A binder to this site on the DUF3293 domain-containing protein from Vibrio faces a mixed chemical problem. Nonpolar side chains from loops, strands and helices lie among charged groups and exposed backbone, so covering them means accommodating polar atoms that would otherwise face water.

The target sequence is: MKQMIDETLWAAYASSCFDFKSPIFARNFSIITAWNPESQQLPESENCANNKRLLEKICQYEWACVRVGDIQFKWIEESFAVAADLETSLQIAREFGQNAIYYVRQGQLFLYACVDVRVDHLGLLSEKIYKKLE

The starting binder, an antibody Fv, is: VH: QVQLVQSGAEVKKPGASVKVSCKASGYDFLYYYLHWVRQAPGQGLEWMGRIKPYDGKTKYAPRLQDRVTMTRDTSTSTVYMELSSLRSEDTAVYYCARLDVLKEPDYWGQGTTVTVSS VL: DVVMTQSPLSLPVTLGQPASISCKSSQSVDPGYLFEYLHWFQQRPGQSPRRLIYKNSDRSSGVPDRFSGSGSGTDFTLKISRVEAEDVGVYYCMQTDGGIFTFGQGTRLEIK

Predicted structure:
Amino acid sequence: MKQMIDETLWAAYASSCFDFKSPIFARNFSIITAWNPESQQLPESENCANNKRLLEKICQYEWACVRVGDIQFKWIEESFAVAADLETSLQIAREFGQNAIYYVRQGQLFLYACVDVRVDHLGLLSEKIYKKLE
Amino acid sequence: QVQLVQSGAEVKKPGASVKVSCKASGYDFLYYYLHWVRQAPGQGLEWMGRIKPYDGKTKYAPRLQDRVTMTRDTSTSTVYMELSSLRSEDTAVYYCARLDVLKEPDYWGQGTTVTVSS
Amino acid sequence: DVVMTQSPLSLPVTLGQPASISCKSSQSVDPGYLFEYLHWFQQRPGQSPRRLIYKNSDRSSGVPDRFSGSGSGTDFTLKISRVEAEDVGVYYCMQTDGGIFTFGQGTRLEIK
């Protein structure tokens, strides 16, 4: 039996901001990373290698690069927006040891646990776009 | 500095094809869409399509999809637009542009005049 | 198919006076979608276009604050509070839908 996701970690995921390098035009898509499997910090070279493997898995779908981080972007994970359905996205994320993913439906942002039934509605994705302050 | 530099003017006959190039510099070429927009004399702007340089995937305007092909060469940071079966109404200035719907600024090439005449 | 309709198509304005350009879309711009916005472009005589307004109302860097965009749904407006000689050109609205971009037919602004 897998443990529930730590509440501090879940709260950090729920407060993330997003920085898209290019648009994704599908109305339904996930945001997935292969960085830091099981929330264990890895060297950047290993994280980049893991993301290369993830990209090979998702490149059949419409996709875009997106950075996910805290409001100041002090921590950042290189991620992908992927026009795959929720179940497919969860299966891919589990393969890369991820605790949670984001799913966007018609502009609404959701946070889904990968290994239990937890989901939170986070509001509009447009309200979570990273803006450099000051 | 971001620059988009296009190939020179072309004169073509009806039924021929034209291939216009757009060389990008000053940014990470692979990760930003490049768009093609044309403008016939005295007319407005018409979006033709876009390409993602990373994987070469395209989306074309439905009116043009049977005649337009967009490609790229990642080693030279260049995209190409080819329009086949040319007609007189294809006479236009053809622009490449880097447009981001969330972020500024936009970047445009200088335009390439294509003239189709008998 | 999305149709973007601008009015007026020709807009003569006295220097220093306000100008207003309307753009109506056959399909609503949904503010809940991240990448489906209304944009405004300017094309000065003999130049490539440039974007003035993105995300319905955000001014591009270097665009004077006399330019403003507003509206929602199907109805959008570009305003110039005090027209200057450098504002001569053609103005286009543009909407995306499913990754397809559609321009309005343009509004030609001239100094009278």

Binder residues carry the prefix HC (heavy chain) or LC (light chain), and unprefixed residues belong to the target. Numbering is sequential along each chain. All structures, and all judgements of whether a mutation strengthens, weakens or preserves binding, are computed rather than measured. Each round modifies the parent, the best design so far.

The first round makes LC G32L in CDR-L1, where glycine grazes Q106 and G107. Given this mutation, the binder will likely bind no differently, and the parent stays. Leucine also brushes Q108 and L124, and LC F35 gains contact with F25, apparently to little effect.

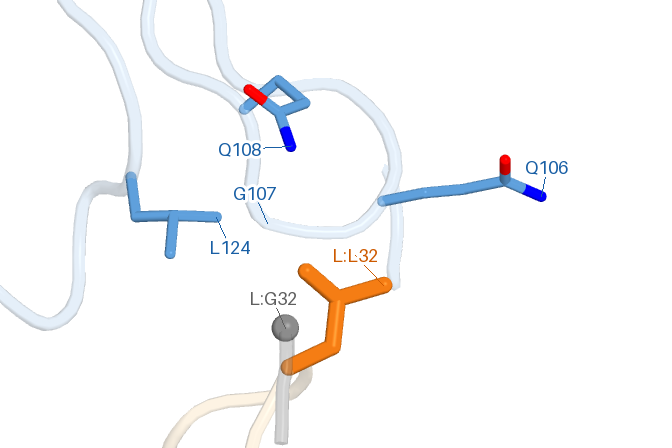
LC G32L is shown with the old residue in gray, the new in orange, and target Q106, G107, Q108 and L124 in blue. Throughout, dashed lines are the polar contacts of just the one model drawn; some don't hold up in repeat predictions, and the text doesn't count them.

Round two pairs HC D55M with LC F35W. The aspartate hydrogen-bonds to W63, while the phenylalanine rests against loop residues F20, P23 and I24. No effect on affinity is expected, and neither mutation is kept. Tryptophan preserves those loop contacts, adding F25 and a hydrogen bond to the I24 backbone. Methionine and HC Y54 meet C59, but HC K57 loses its bond to that residue's backbone. Gains and losses may cancel.

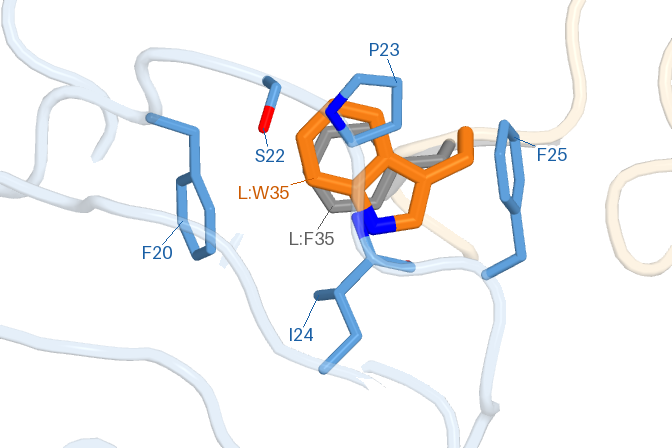
LC F35W is shown with target F20, S22, P23, I24 and F25.

Round three combines HC K52M and LC L38V. The CDR-H2 lysine lies against W63 and hydrogen-bonds to its backbone, whereas the leucine has no stable target contact. If both are made, binding is likely to be poorer, so they are dropped. Methionine only skims W63, and valine makes no steady contact. The lost hydrogen bond is a plausible cause, though this pair cannot establish it.

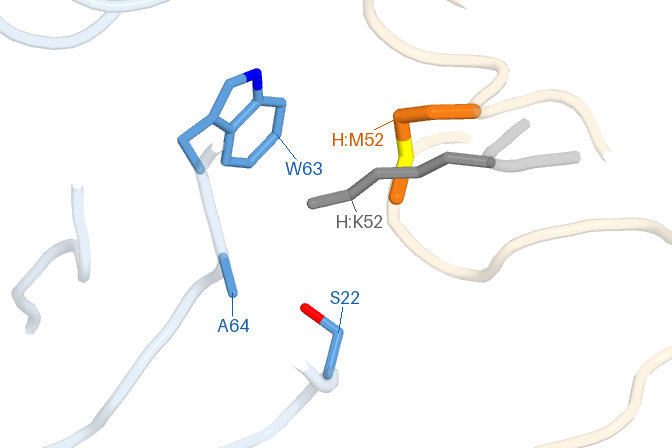
HC K52M is shown with target S22, W63 and A64.

In round four, HC Y33L replaces a CDR-H1 tyrosine that covers P23 and F25. Predicted binding is on par with that of the parent, which stands. Leucine retains both contacts, although HC R50 loses touch with F25, suggesting that aliphatic bulk can substitute for the ring.

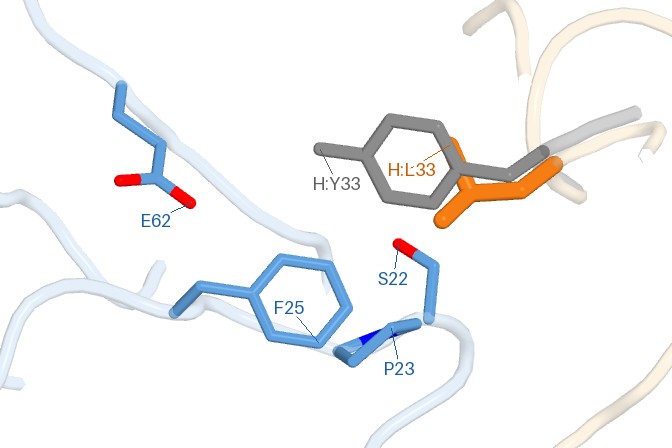
HC Y33L is shown with target S22, P23, F25 and E62.

Round five, LC G32D, puts an acid at the glycine beside Q106 and G107. With it, the binder will likely bind much as before, so glycine remains. Aspartate settles against L124, a contact that seems to bring no net gain.

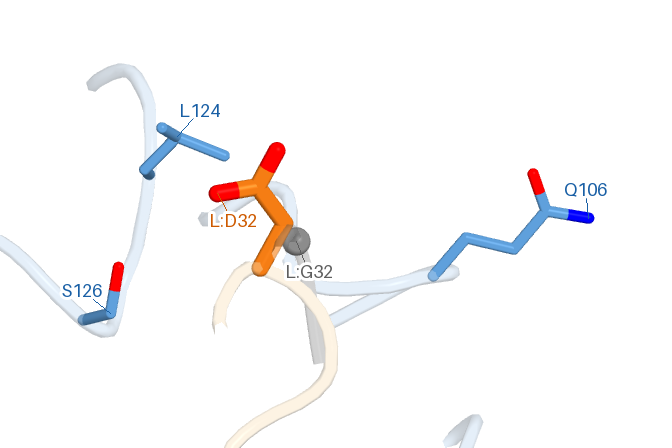
LC G32D is shown with target Q106, L124 and S126.

Round six joins HC K52E, at the lysine bonded to the W63 backbone, with LC F35M, at the ring against F20, P23 and I24. The expected effect on affinity is severely detrimental, and both are discarded. The complex cannot be modelled reliably, leaving the new contacts unknown. Glutamate cannot donate lysine's hydrogen bond and methionine lacks a flat aromatic face, so either or both may be responsible.

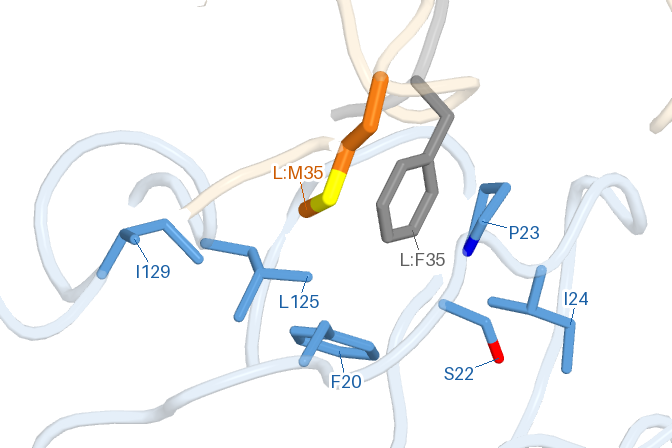
LC F35M is shown with target F20, S22, P23, I24, L125 and I129.

Round seven, LC F35Y, adds a hydroxyl to the same ring beside F20, P23 and I24. If it is made, binding is likely to be weaker, so phenylalanine stays. Tyrosine contacts P23, I24 and F25 but loses F20, which tryptophan retains. The polar hydroxyl may be unwelcome in this nonpolar patch, displacing the ring.

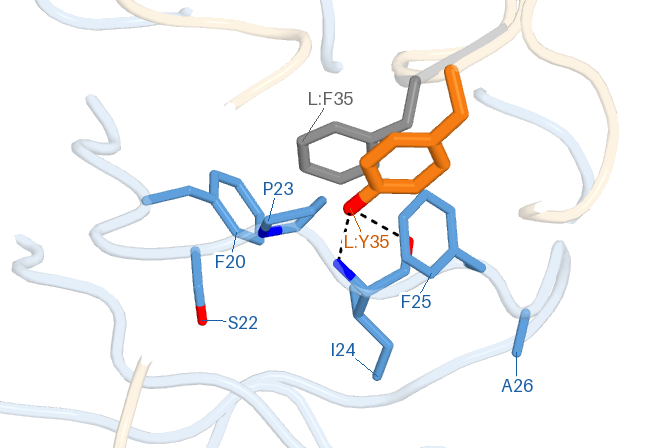
LC F35Y is shown with target F20, S22, P23, I24, F25 and A26.

Round eight makes LC G32N at the glycine that skims Q106 and G107. Modelled binding matches that of the parent, which is retained. Like aspartate, asparagine reaches L124, so the presence or absence of negative charge appears to matter little.

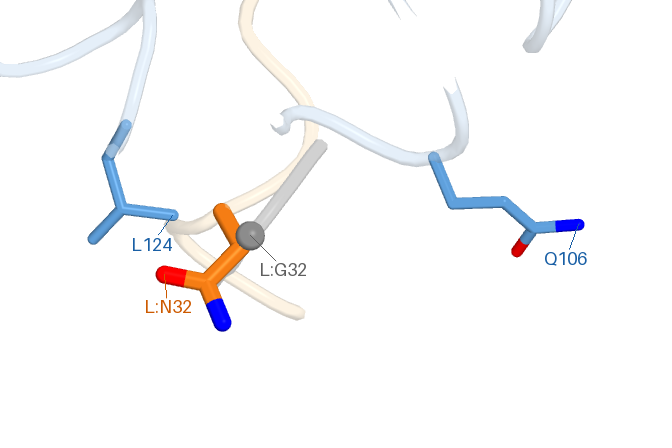
LC G32N is shown with target Q106 and L124.

In round nine, HC R50G removes a CDR-H2 side chain that leans on F25. Given this mutation, the binder will likely bind far worse, and it is rejected. Glycine makes no lasting target contact. Because round four loses the same F25 contact without penalty, arginine may also support neighbouring binder loops, or glycine may loosen the backbone.

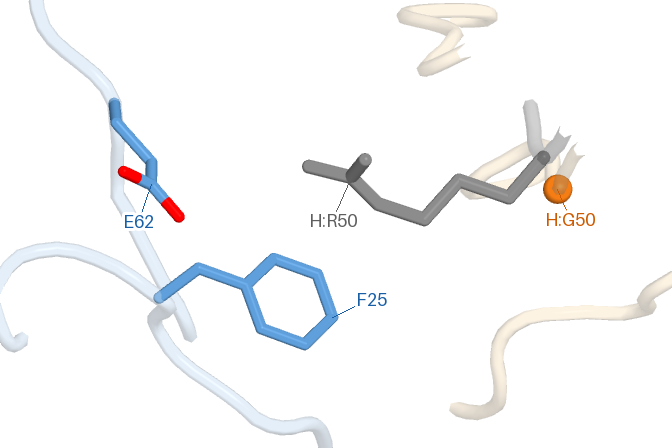
HC R50G is shown with target F25 and E62.

Round ten couples HC Y31A, at a tyrosine touching C65, with LC G32L, beside Q106 and G107. No change in affinity is expected, and the parent continues. Alanine merely grazes S22, leucine meets L124, and LC F35 gains F25. Since LC G32L alone is neutral, the tyrosine's contact with C65 seems dispensable.

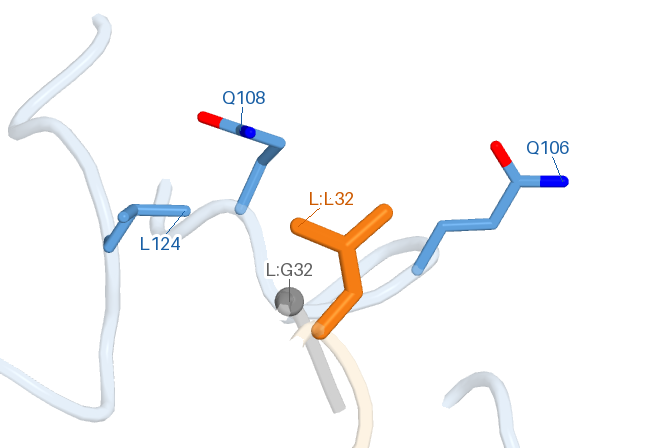
LC G32L is shown with target Q106, Q108 and L124.

Round eleven makes HC Y33V and LC Y33H. The HC tyrosine covers P23 and F25, while the LC tyrosine lies against R27 and Q106 and hydrogen-bonds to R27. With both made, binding is likely to be poorer, and neither is kept. Valine only brushes S22 and P23. Histidine contacts F25 and R27 and bonds to the F25 backbone, but leaves Q106. Reduced coverage by either smaller residue could explain the decline.

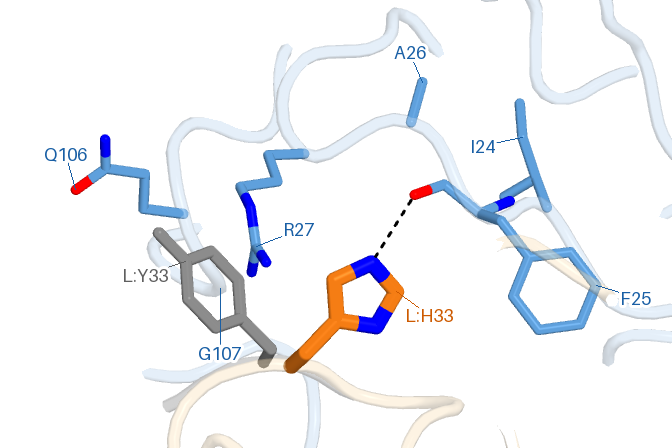
LC Y33H is shown with target I24, F25, A26, R27, Q106 and G107.

In round twelve, LC E36N replaces a glutamate that forms a salt bridge with R27. Computed binding is level with that of the parent, which stays. Asparagine has no steady target partner, so the bridge may do little more than repay the cost of desolvating its charges.

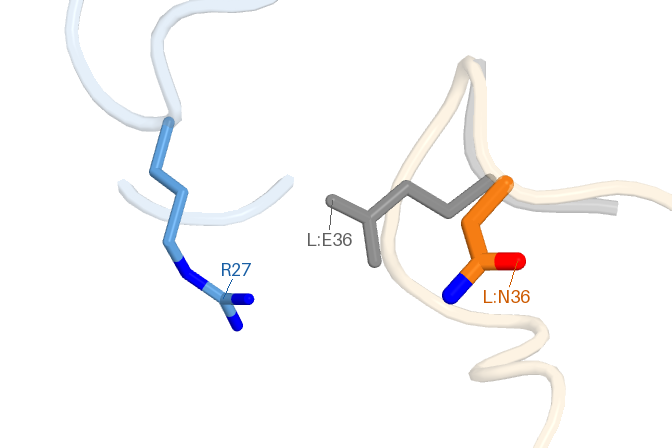
LC E36N is shown with target R27.

Round thirteen, LC E36D, shortens the same partner of R27 while preserving its charge. So altered, the binder will likely bind no differently, and glutamate remains. Aspartate also loses the bridge, reinforcing the inference that it is optional.

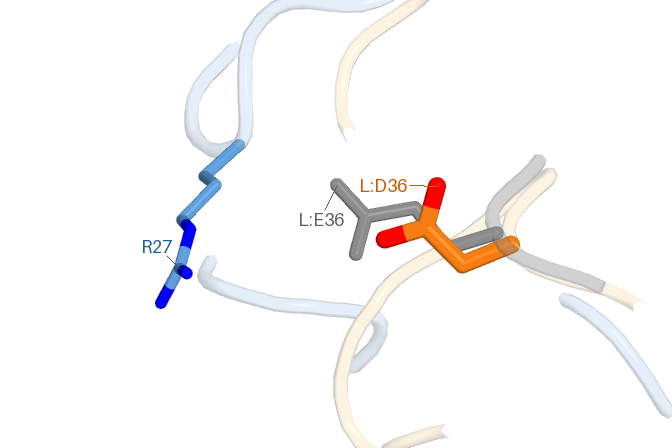
LC E36D is shown with target R27.

Round fourteen makes HC K52M alone, at the lysine that engages W63 and its backbone. The predicted effect on affinity is detrimental, so lysine is retained. Methionine only glances off S22. This mutation could therefore account for round three, and a chain of similar length apparently cannot replace the hydrogen-bonding ammonium group.

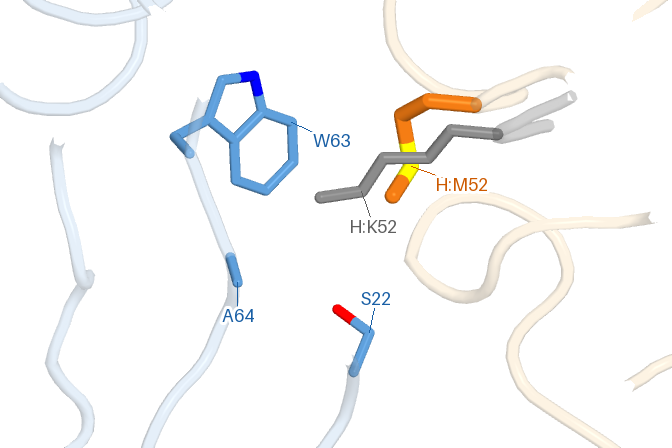
HC K52M is shown with target S22, W63 and A64.

Round fifteen combines HC V101L and LC Y33F. The CDR-H3 valine scarcely reaches P23, while the tyrosine contacts Q106 and R27, hydrogen-bonding to the latter. If both are made, binding is likely to be better, and this variant becomes the parent. Leucine lies against P23 and F25, and phenylalanine keeps R27 and Q106 without the hydrogen bond. Fuller nonpolar packing is a reasonable explanation, but neither mutation is tested alone.

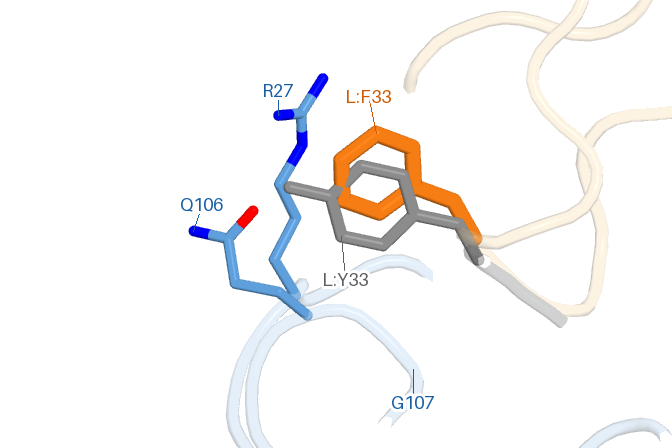
LC Y33F is shown with target R27, Q106 and G107.

Round sixteen adds LC G32R at the glycine bordering Q106 and G107. Predicted binding is better than that of the parent, and the mutation is carried forward. Arginine rests against L124, but so can leucine, aspartate and asparagine, without benefit on the earlier parent. Its length or positive charge may help, as the contacts alone do not explain the gain.

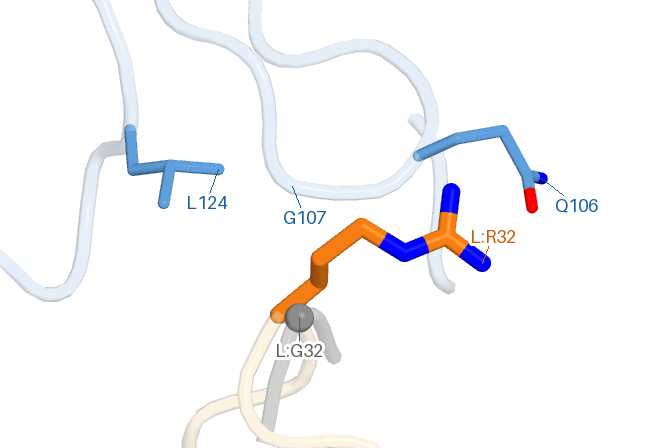
LC G32R is shown with target Q106, G107 and L124.

In round seventeen, HC Y32N replaces a CDR-H1 tyrosine lying against K21 and S22. No effect on affinity is expected, so tyrosine stays. Asparagine touches both only lightly, HC D100 loses S22, and HC L101 loses P23. A new contact between HC L102 and F20 may compensate.

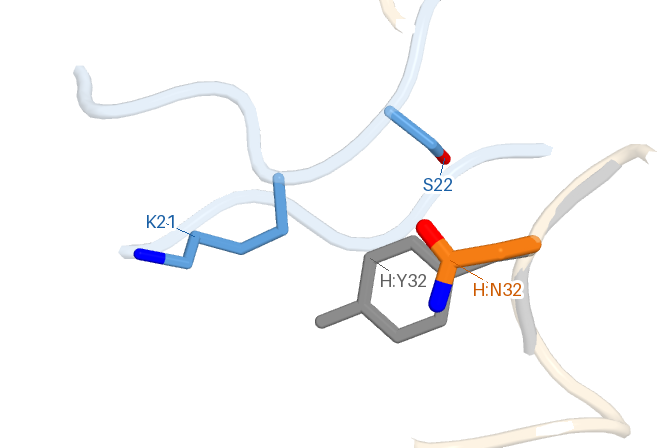
HC Y32N is shown with target K21 and S22.

The best design overall carries HC V101L, LC G32R and LC Y33F, and is predicted to bind far better than the starting design, with a confidently modelled interface.

Its sequence is: VH: QVQLVQSGAEVKKPGASVKVSCKASGYDFLYYYLHWVRQAPGQGLEWMGRIKPYDGKTKYAPRLQDRVTMTRDTSTSTVYMELSSLRSEDTAVYYCARLDLLKEPDYWGQGTTVTVSS VL: DVVMTQSPLSLPVTLGQPASISCKSSQSVDPRFLFEYLHWFQQRPGQSPRRLIYKNSDRSSGVPDRFSGSGSGTDFTLKISRVEAEDVGVYYCMQTDGGIFTFGQGTRLEIK

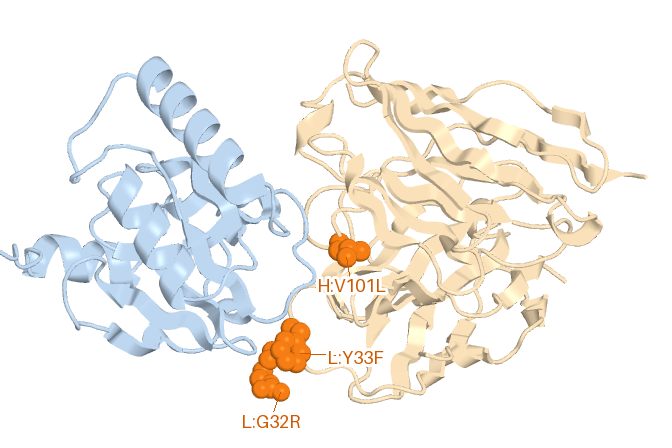
The whole final complex is shown with the target in pale blue, the binder in pale orange, and side chains that differ from the start as orange spheres.

The predictions favor nonpolar coverage of the target loop around F20, P23, I24 and F25, together with a hydrogen-bond donor, HC K52, for the W63 backbone. LC position 35 suits phenylalanine, or possibly tryptophan, and HC position 33 suits tyrosine or leucine. HC L101 and LC F33 are favored as a pair, and arginine is preferred at both HC position 50 and LC position 32. HC Y54, LC L34 and LC F101 supply further modelled nonpolar contacts, although their substitution is untested. The tyrosines at HC positions 31 and 32 and the salt bridge from LC E36 appear more negotiable. The predictions argue against removing the donor at HC K52, reducing HC R50 to glycine, adding a hydroxyl to LC F35, or shrinking position 33 in both chains together.